Side-chain swaps in a minibinder against a universal stress protein

The target was a universal stress protein from Gammaproteobacteria: MTDYKKVLVAVDGSEESDKIITRALSMAADNHAQLDVVMVFEPLVGGYSFELNMADFEKVQKQHQEQVATQMRAKMAAVSPSVPTQQLHFLRGKPASEIKKLCEQLGTDLLVIGSHGHSPVRAVLGSTANAVLHGIECDVLTIRV

The starting design was a 63-residue minibinder: SKLVYFKIYFDEDEPAEVIYILETGIIYKFKGKYYVNYEDEDGEQSVEEISEEEALRIIEEDQ

In silico complex, binder last:
Amino acid sequence: MTDYKKVLVAVDGSEESDKIITRALSMAADNHAQLDVVMVFEPLVGGYSFELNMADFEKVQKQHQEQVATQMRAKMAAVSPSVPTQQLHFLRGKPASEIKKLCEQLGTDLLVIGSHGHSPVRAVLGSTANAVLHGIECDVLTIRV
Amino acid sequence: SKLVYFKIYFDEDEPAEVIYILETGIIYKFKGKYYVNYEDEDGEQSVEEISEEEALRIIEEDQ
Repeated sequence: MTDYKKVLVAVDGSEESDKIITRALSMAADNHAQLDVVMVFEPLVGGYSFELNMADFEKVQKQHQEQVATQMRAKMAAVSPSVPTQQLHFLRGKPASEIKKLCEQLGTDLLVIGSHGHSPVRAVLGSTANAVLHGIECDVLTIRV
Repeated sequence: SKLVYFKIYFDEDEPAEVIYILETGIIYKFKGKYYVNYEDEDGEQSVEEISEEEALRIIEEDQ
């Protein structure tokens, strides 16, 4: 691998996130690289009703997202206390767009993402991973999950 | 361009080198062979091995 200095790992909070984060931590340690973690919350579509006002619906979504963010912060503090809180990013929006924007802002030279792969010749990427690749300007590590 | 856009690592295997980015796919070199990855109208991905000559032709047509 190239000698990377700024690594960003993108996860969705699923069960597979632990494998992806663990691999990114190991790779960042081996390269003496700064590691940032990003989780993008995609807003729910169609969860609104006329019996609930918009403020209540947004409040429920934000409360859930904050609970997930709190859990991830606690996990990172336990697994890698050397990754400070300001290197954990909790964003809201389209995953591919927010990830690419953050990569540019941080000067990321390696992005780590998960993929559902089988073999190298079947390196078919999901829609989010494919969207990220169209516009990214850094190397990418895909972790088969 | 002839330059590598970026590298893709599939886990810890030898990297694939992204050669060119198409509107709906990418051309990459992996273990000495050229591949094109396309996304069809249904969002399904496919990959096909191509010759270096064919890769260059596709790139020239896209430019």

The site centred on the target's last strand, Asp139 to Arg144, which paired with the binder's first strand. Around it lay the target's N-terminus and its loop and helix residues from about Val121 to Cys138. All structures and binding outcomes here were computed, and none came from experiment. Each variant was built on the best design so far, called the template, and compared with it.

1. The first variant combined K7R and Y9V in the binder's first strand. Lys7 had touched target Thr2 and Asp139, while Tyr9 lay against Met1, Tyr4 and Leu141 and hydrogen-bonded to Tyr4. This was a much poorer predicted binder, with no reliable placement on the target. Valine probably lacked the ring's reach, though the two swaps were not separated here.

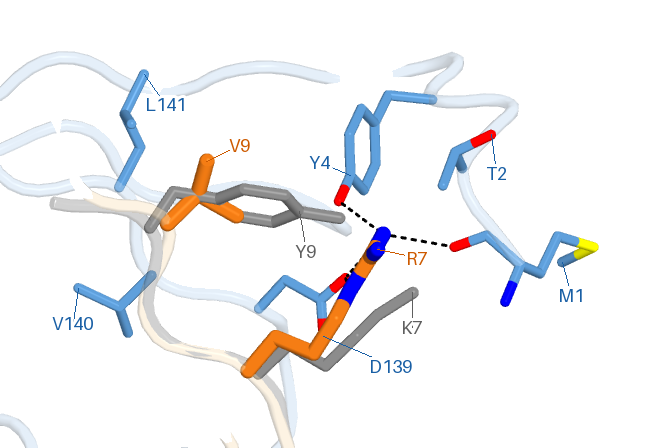
K7R and Y9V, with old side chains in gray, new ones in orange, and target residues including Tyr4, Asp139 and Leu141 in blue. Dashes in these pictures mark polar contacts in a single prediction; only those that persist from model to model count as bonds in the text.

2. F10N replaced a first-strand phenylalanine that rested on target Ala123. The modelled interface deteriorated, and the binder's position became uncertain. A small polar amide was presumably ill suited to this nonpolar contact.

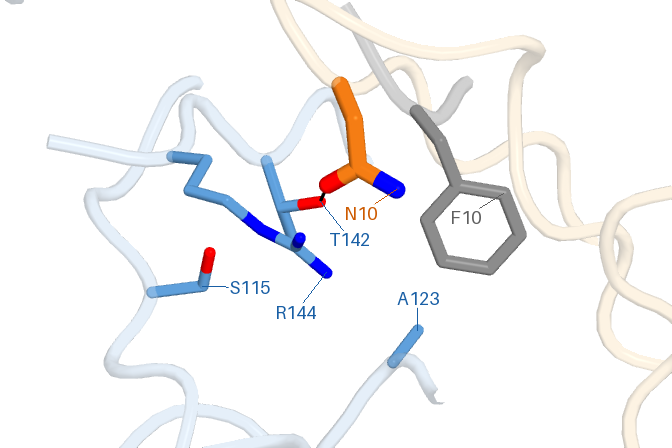
F10N beside target Ala123, Thr142 and Arg144.

3. Y5K changed a loop tyrosine that had no consistent contact with the target. The variant was predicted to bind more tightly and became the template. Lys5 made no lasting contact either, but binder Lys7 gained a salt bridge to target Asp139, and binder Ile8 and Phe10 reached target Leu125. The benefit therefore seemed indirect.

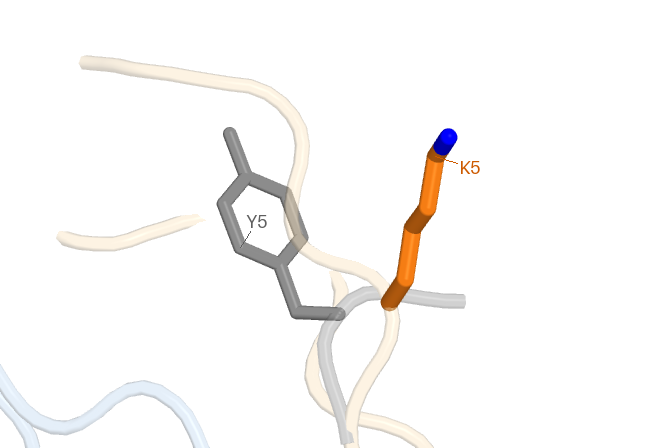
Y5K, with no target residue near enough to be drawn.

4. Y9V was then made alone, removing the ring that touched target Met1 and Leu141 and the hydrogen bond to Tyr4. The result was expected to be a far weaker binder, and no dependable complex emerged. Valine generally suits strands, so the loss suggested that strand pairing needed support from tyrosine's side-chain contacts.

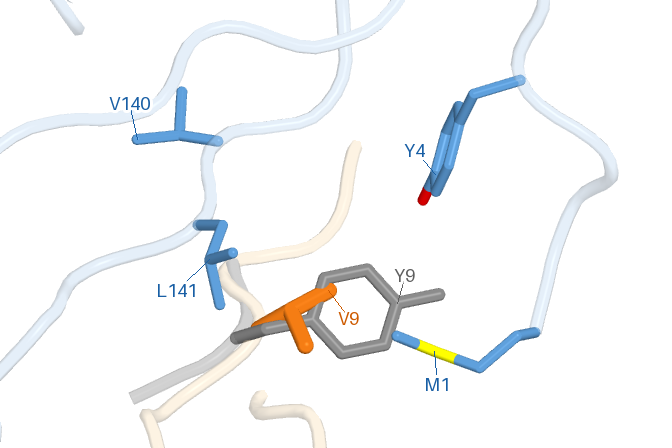
Y9V among target Met1, Tyr4 and Leu141.

5. K7I came together with N37R. Lys7 had formed the salt bridge to target Asp139, and Asn37, in the fourth strand, had hydrogen-bonded to the backbone of target Leu125. The modelled interface deteriorated sharply, leaving no trustworthy arrangement. Either the lost charge pair or crowding by arginine could have been responsible.

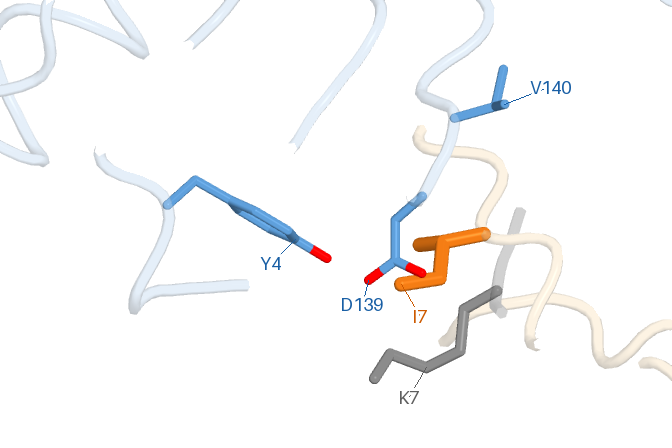
K7I near target Tyr4, Asp139 and Val140, with the variant laid onto the earlier design's pose.

6. F6I exchanged a first-strand ring that sat against target Leu133, Ile136 and Cys138. This was a much better predicted binder, and the swap was carried forward. Ile6 touched target Ile136 and Glu137, while binder Tyr28 gained contact with target Leu125. The smaller, branched side chain may have let the binder's sheet settle more comfortably.

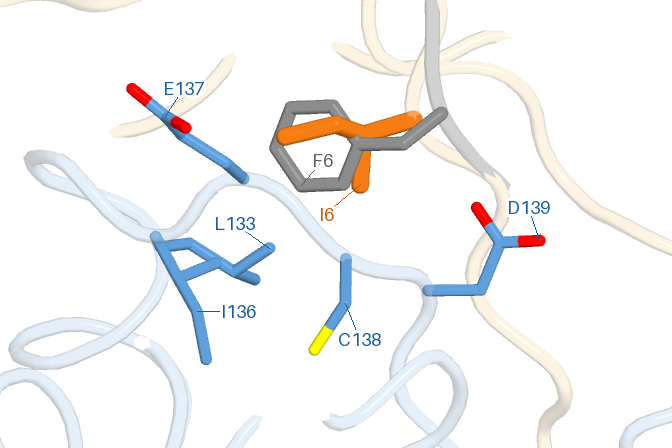
F6I beside target Leu133, Ile136, Glu137 and Cys138.

7. I8V and Y9M altered neighbours in that strand. Ile8 had touched target Leu125 and Leu133, and Tyr9 had engaged Met1, Thr2, Tyr4 and Leu141. The variant was predicted to bind much more weakly. Val8 no longer reached target Leu125, and Met9 kept the strand pairing but lost target Met1 and the hydrogen bonds to Thr2 and Tyr4. Either swap might have contributed.

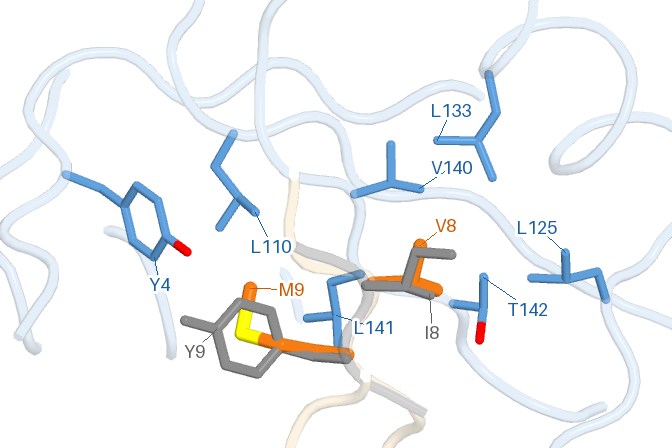
I8V and Y9M with target Tyr4, Leu125, Leu133 and Leu141.

8. F10L replaced the ring now lying on target Ala123 and Leu125. Predicted binding was about the same, so the template stayed. Leu10 kept both contacts. Taken with the asparagine result, this suggested that the position needed hydrophobic bulk but not necessarily a ring.

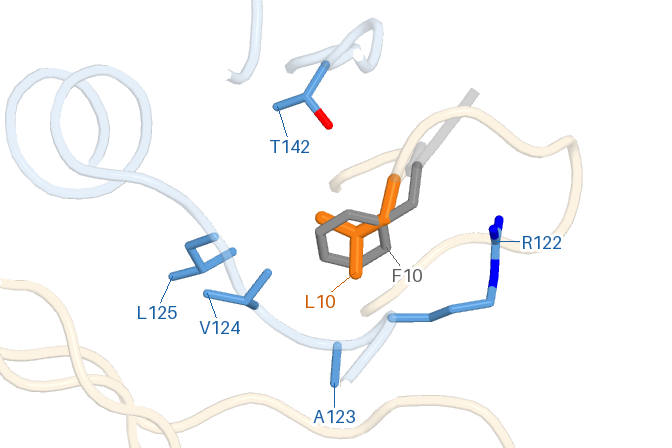
F10L next to target Ala123 and Leu125.

9. V47W enlarged a fifth-strand residue that touched target Val121 and Val124. The modelled interface held level, and the swap was not kept. Trp47 retained those contacts and added a hydrogen bond to the backbone of target Ala123. There was evidently room for a large ring, but no clear reward.

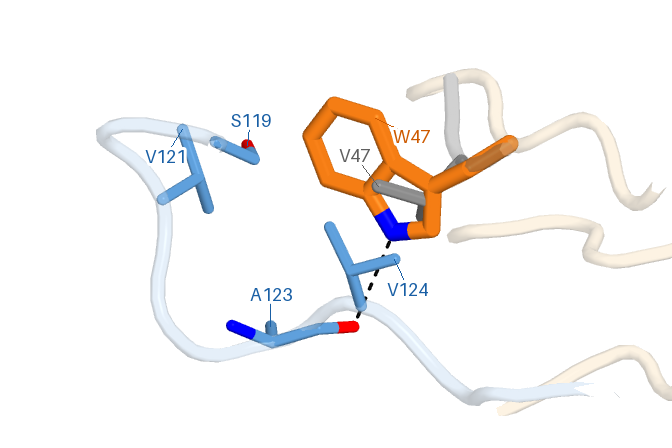
V47W near target Val121, Ala123 and Val124.

10. D11Y changed the loop residue just after the first strand. Asp11 had made a salt bridge to target Arg23, touched Ile143 and paired with the backbone of Thr142. The variant was a far poorer predicted binder. Tyr11 kept the backbone bond and lay along target Thr142 to Arg144, while binder Glu12 took over the bridge to Arg23. Apparently neither made up for removing the carboxylate at position 11.

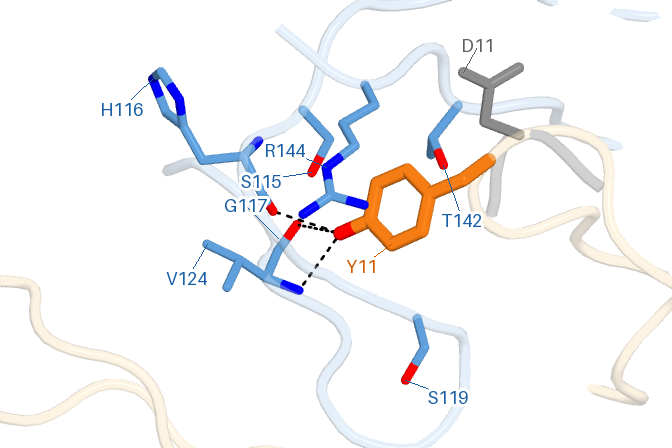
D11Y with target residues including Val124, Thr142 and Arg144.

11. Q45E put a charge on a fifth-strand residue that lay against target Gly126, Ser127 and Asn130 and hydrogen-bonded to Asn130. Expected binding strength hardly moved, and the template was retained. Glu45 preserved that bond, probably because it matched glutamine in length and could still act as an acceptor.

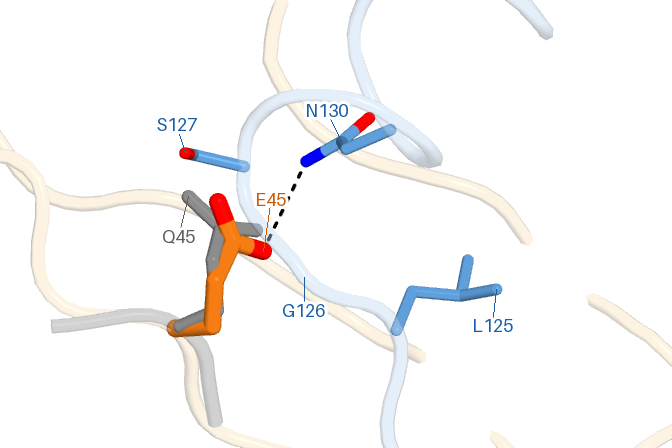
Q45E beside target Gly126, Ser127 and Asn130.

12. V47L and E48Y were made together in the fifth strand. Val47 had touched target Val121 and Val124, whereas Glu48 had no regular partner on the target. The modelled interface improved, and both swaps entered the template. Leu47 added contact with target Ala123, while Tyr48 made no persistent contact. Leucine may have fitted the loop better, but an indirect effect of tyrosine was also possible.

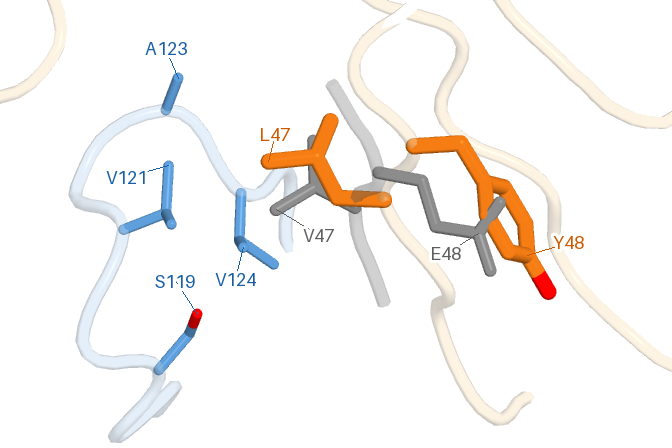
V47L and E48Y with target Val121, Ala123 and Val124.

13. K7Y was paired with E23Y. Lys7 had hydrogen-bonded to target Thr2 and lain against Asp139, and Glu23, in a binder loop, had made a backbone hydrogen bond to target His134. This variant was expected to be a much weaker binder. Both tyrosines kept the backbone bonds, but binder positions 7 and 9 lost their hydrogen bonds to target Thr2. Removing the positive charge near Asp139 may have mattered, although neither swap was tested alone.

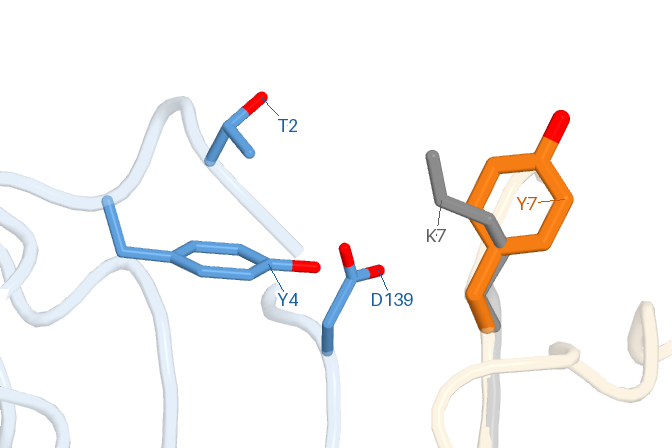
K7Y near target Thr2, Tyr4 and Asp139.

14. Q45L replaced the glutamine that touched target Gly126 and Ser127 and hydrogen-bonded to Asn130. The modelled interface deteriorated greatly. Leu45 touched Ser127 and Asn130 without that bond, and binder Asn37 lost its bond to target Leu125. Since glutamate had been tolerated, a polar tip seemed to be what counted.

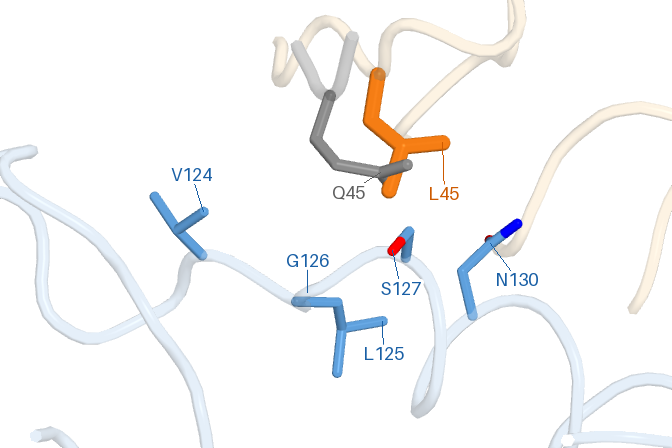
Q45L beside target Leu125, Ser127 and Asn130.

15. K7I, now alone, removed the lysine that contacted target Thr2 and Asp139. The variant was predicted to bind more weakly. Ile7 maintained the strand pairing but lost the bond to Thr2, and binder Asp11 lost its bridge to target Arg23. The Thr2 bond had also vanished with Q45E at no evident cost, so the missing charge or the wider rearrangement seemed the likelier cause.

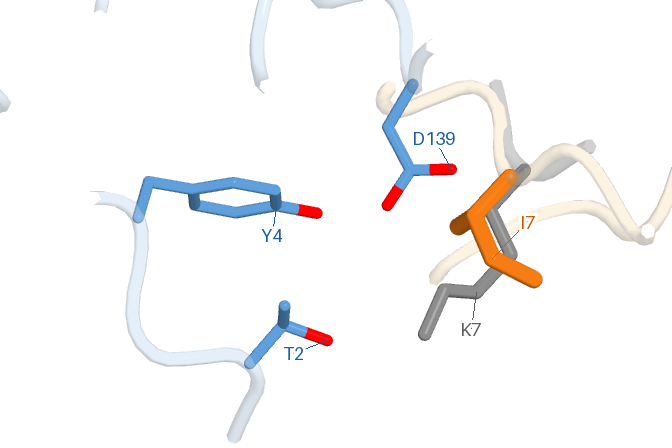
K7I with target Thr2, Tyr4 and Asp139.

16. D11R reversed the charge of the aspartate that bridged to target Arg23 and contacted Thr142 to Arg144. A far poorer predicted binder resulted, with no convincing bound position. Repulsion from target Arg23 and Arg144 was a plausible contributor.

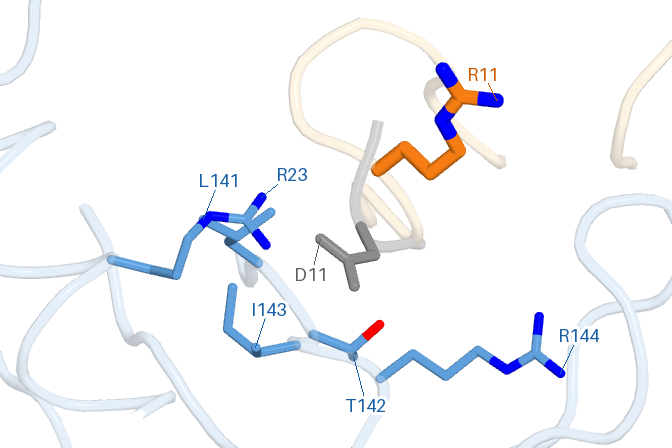
D11R near target Arg23, Ile143 and Arg144.

17. D11L put a neutral side chain of similar shape in place of that same partner of target Arg23. This variant was predicted to bind far more weakly and could not be placed reliably. With aromatic, basic and aliphatic replacements all costly, the common cause appeared to be loss of the carboxylate.

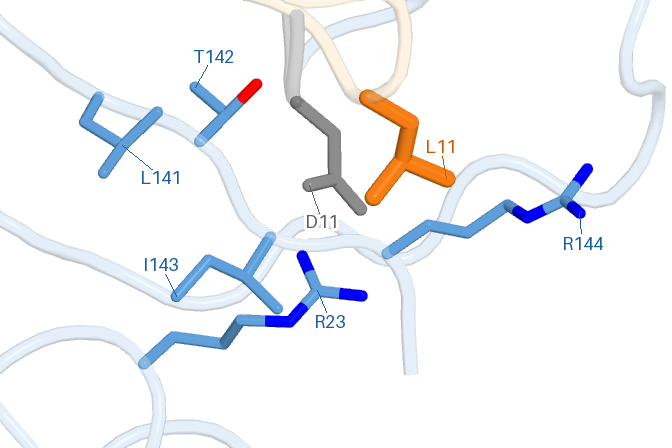
D11L near target Arg23, Thr142 and Ile143.

18. L22Q, in the second strand, accompanied N37Y. Leu22 had made a backbone hydrogen bond to target His134, and Asn37 had touched target Leu125 and bonded to its backbone. The modelled interface deteriorated severely, and no clear binding mode remained. Tyrosine may have crowded the target loop, or glutamine may have unsettled the binder's fold.

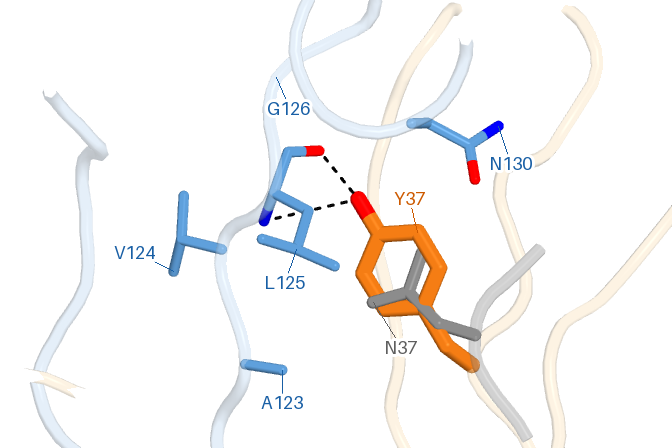
N37Y among target Ala123, Leu125 and Asn130.

The best design overall was variant 12, which carried Y5K, F6I, V47L and E48Y and was a much better predicted binder than the start: SKLVKIKIYFDEDEPAEVIYILETGIIYKFKGKYYVNYEDEDGEQSLYEISEEEALRIIEEDQ

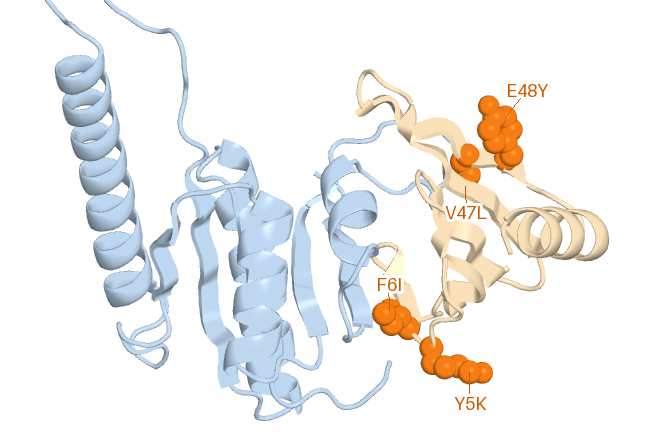
The final complex, with the target in pale blue, the binder in pale orange and the side chains that differ from the start as orange spheres.

The predictions favored a binder strand paired with target Val140 and Thr142 and supported by particular side chains: lysine at 7 beside target Asp139, tyrosine at 9 against target Tyr4 and Leu141, and aspartate at 11 facing target Arg23. They also favored nonpolar cover for the target's loops and helix, with isoleucine at 6 and 8, phenylalanine or leucine at 10, and a hydrophobic residue at 47, where leucine did best in company with Tyr48. Position 45 suited glutamine or glutamate, either of which could bond to target Asn130, and lysine was preferred to tyrosine at 5.

They argued against shrinking binder Tyr9, replacing Asp11, putting a small polar residue at 10, or making 7 or 45 hydrophobic. Large residues at 37 and a shorter one at 8 also looked risky, though these were seen only alongside other swaps.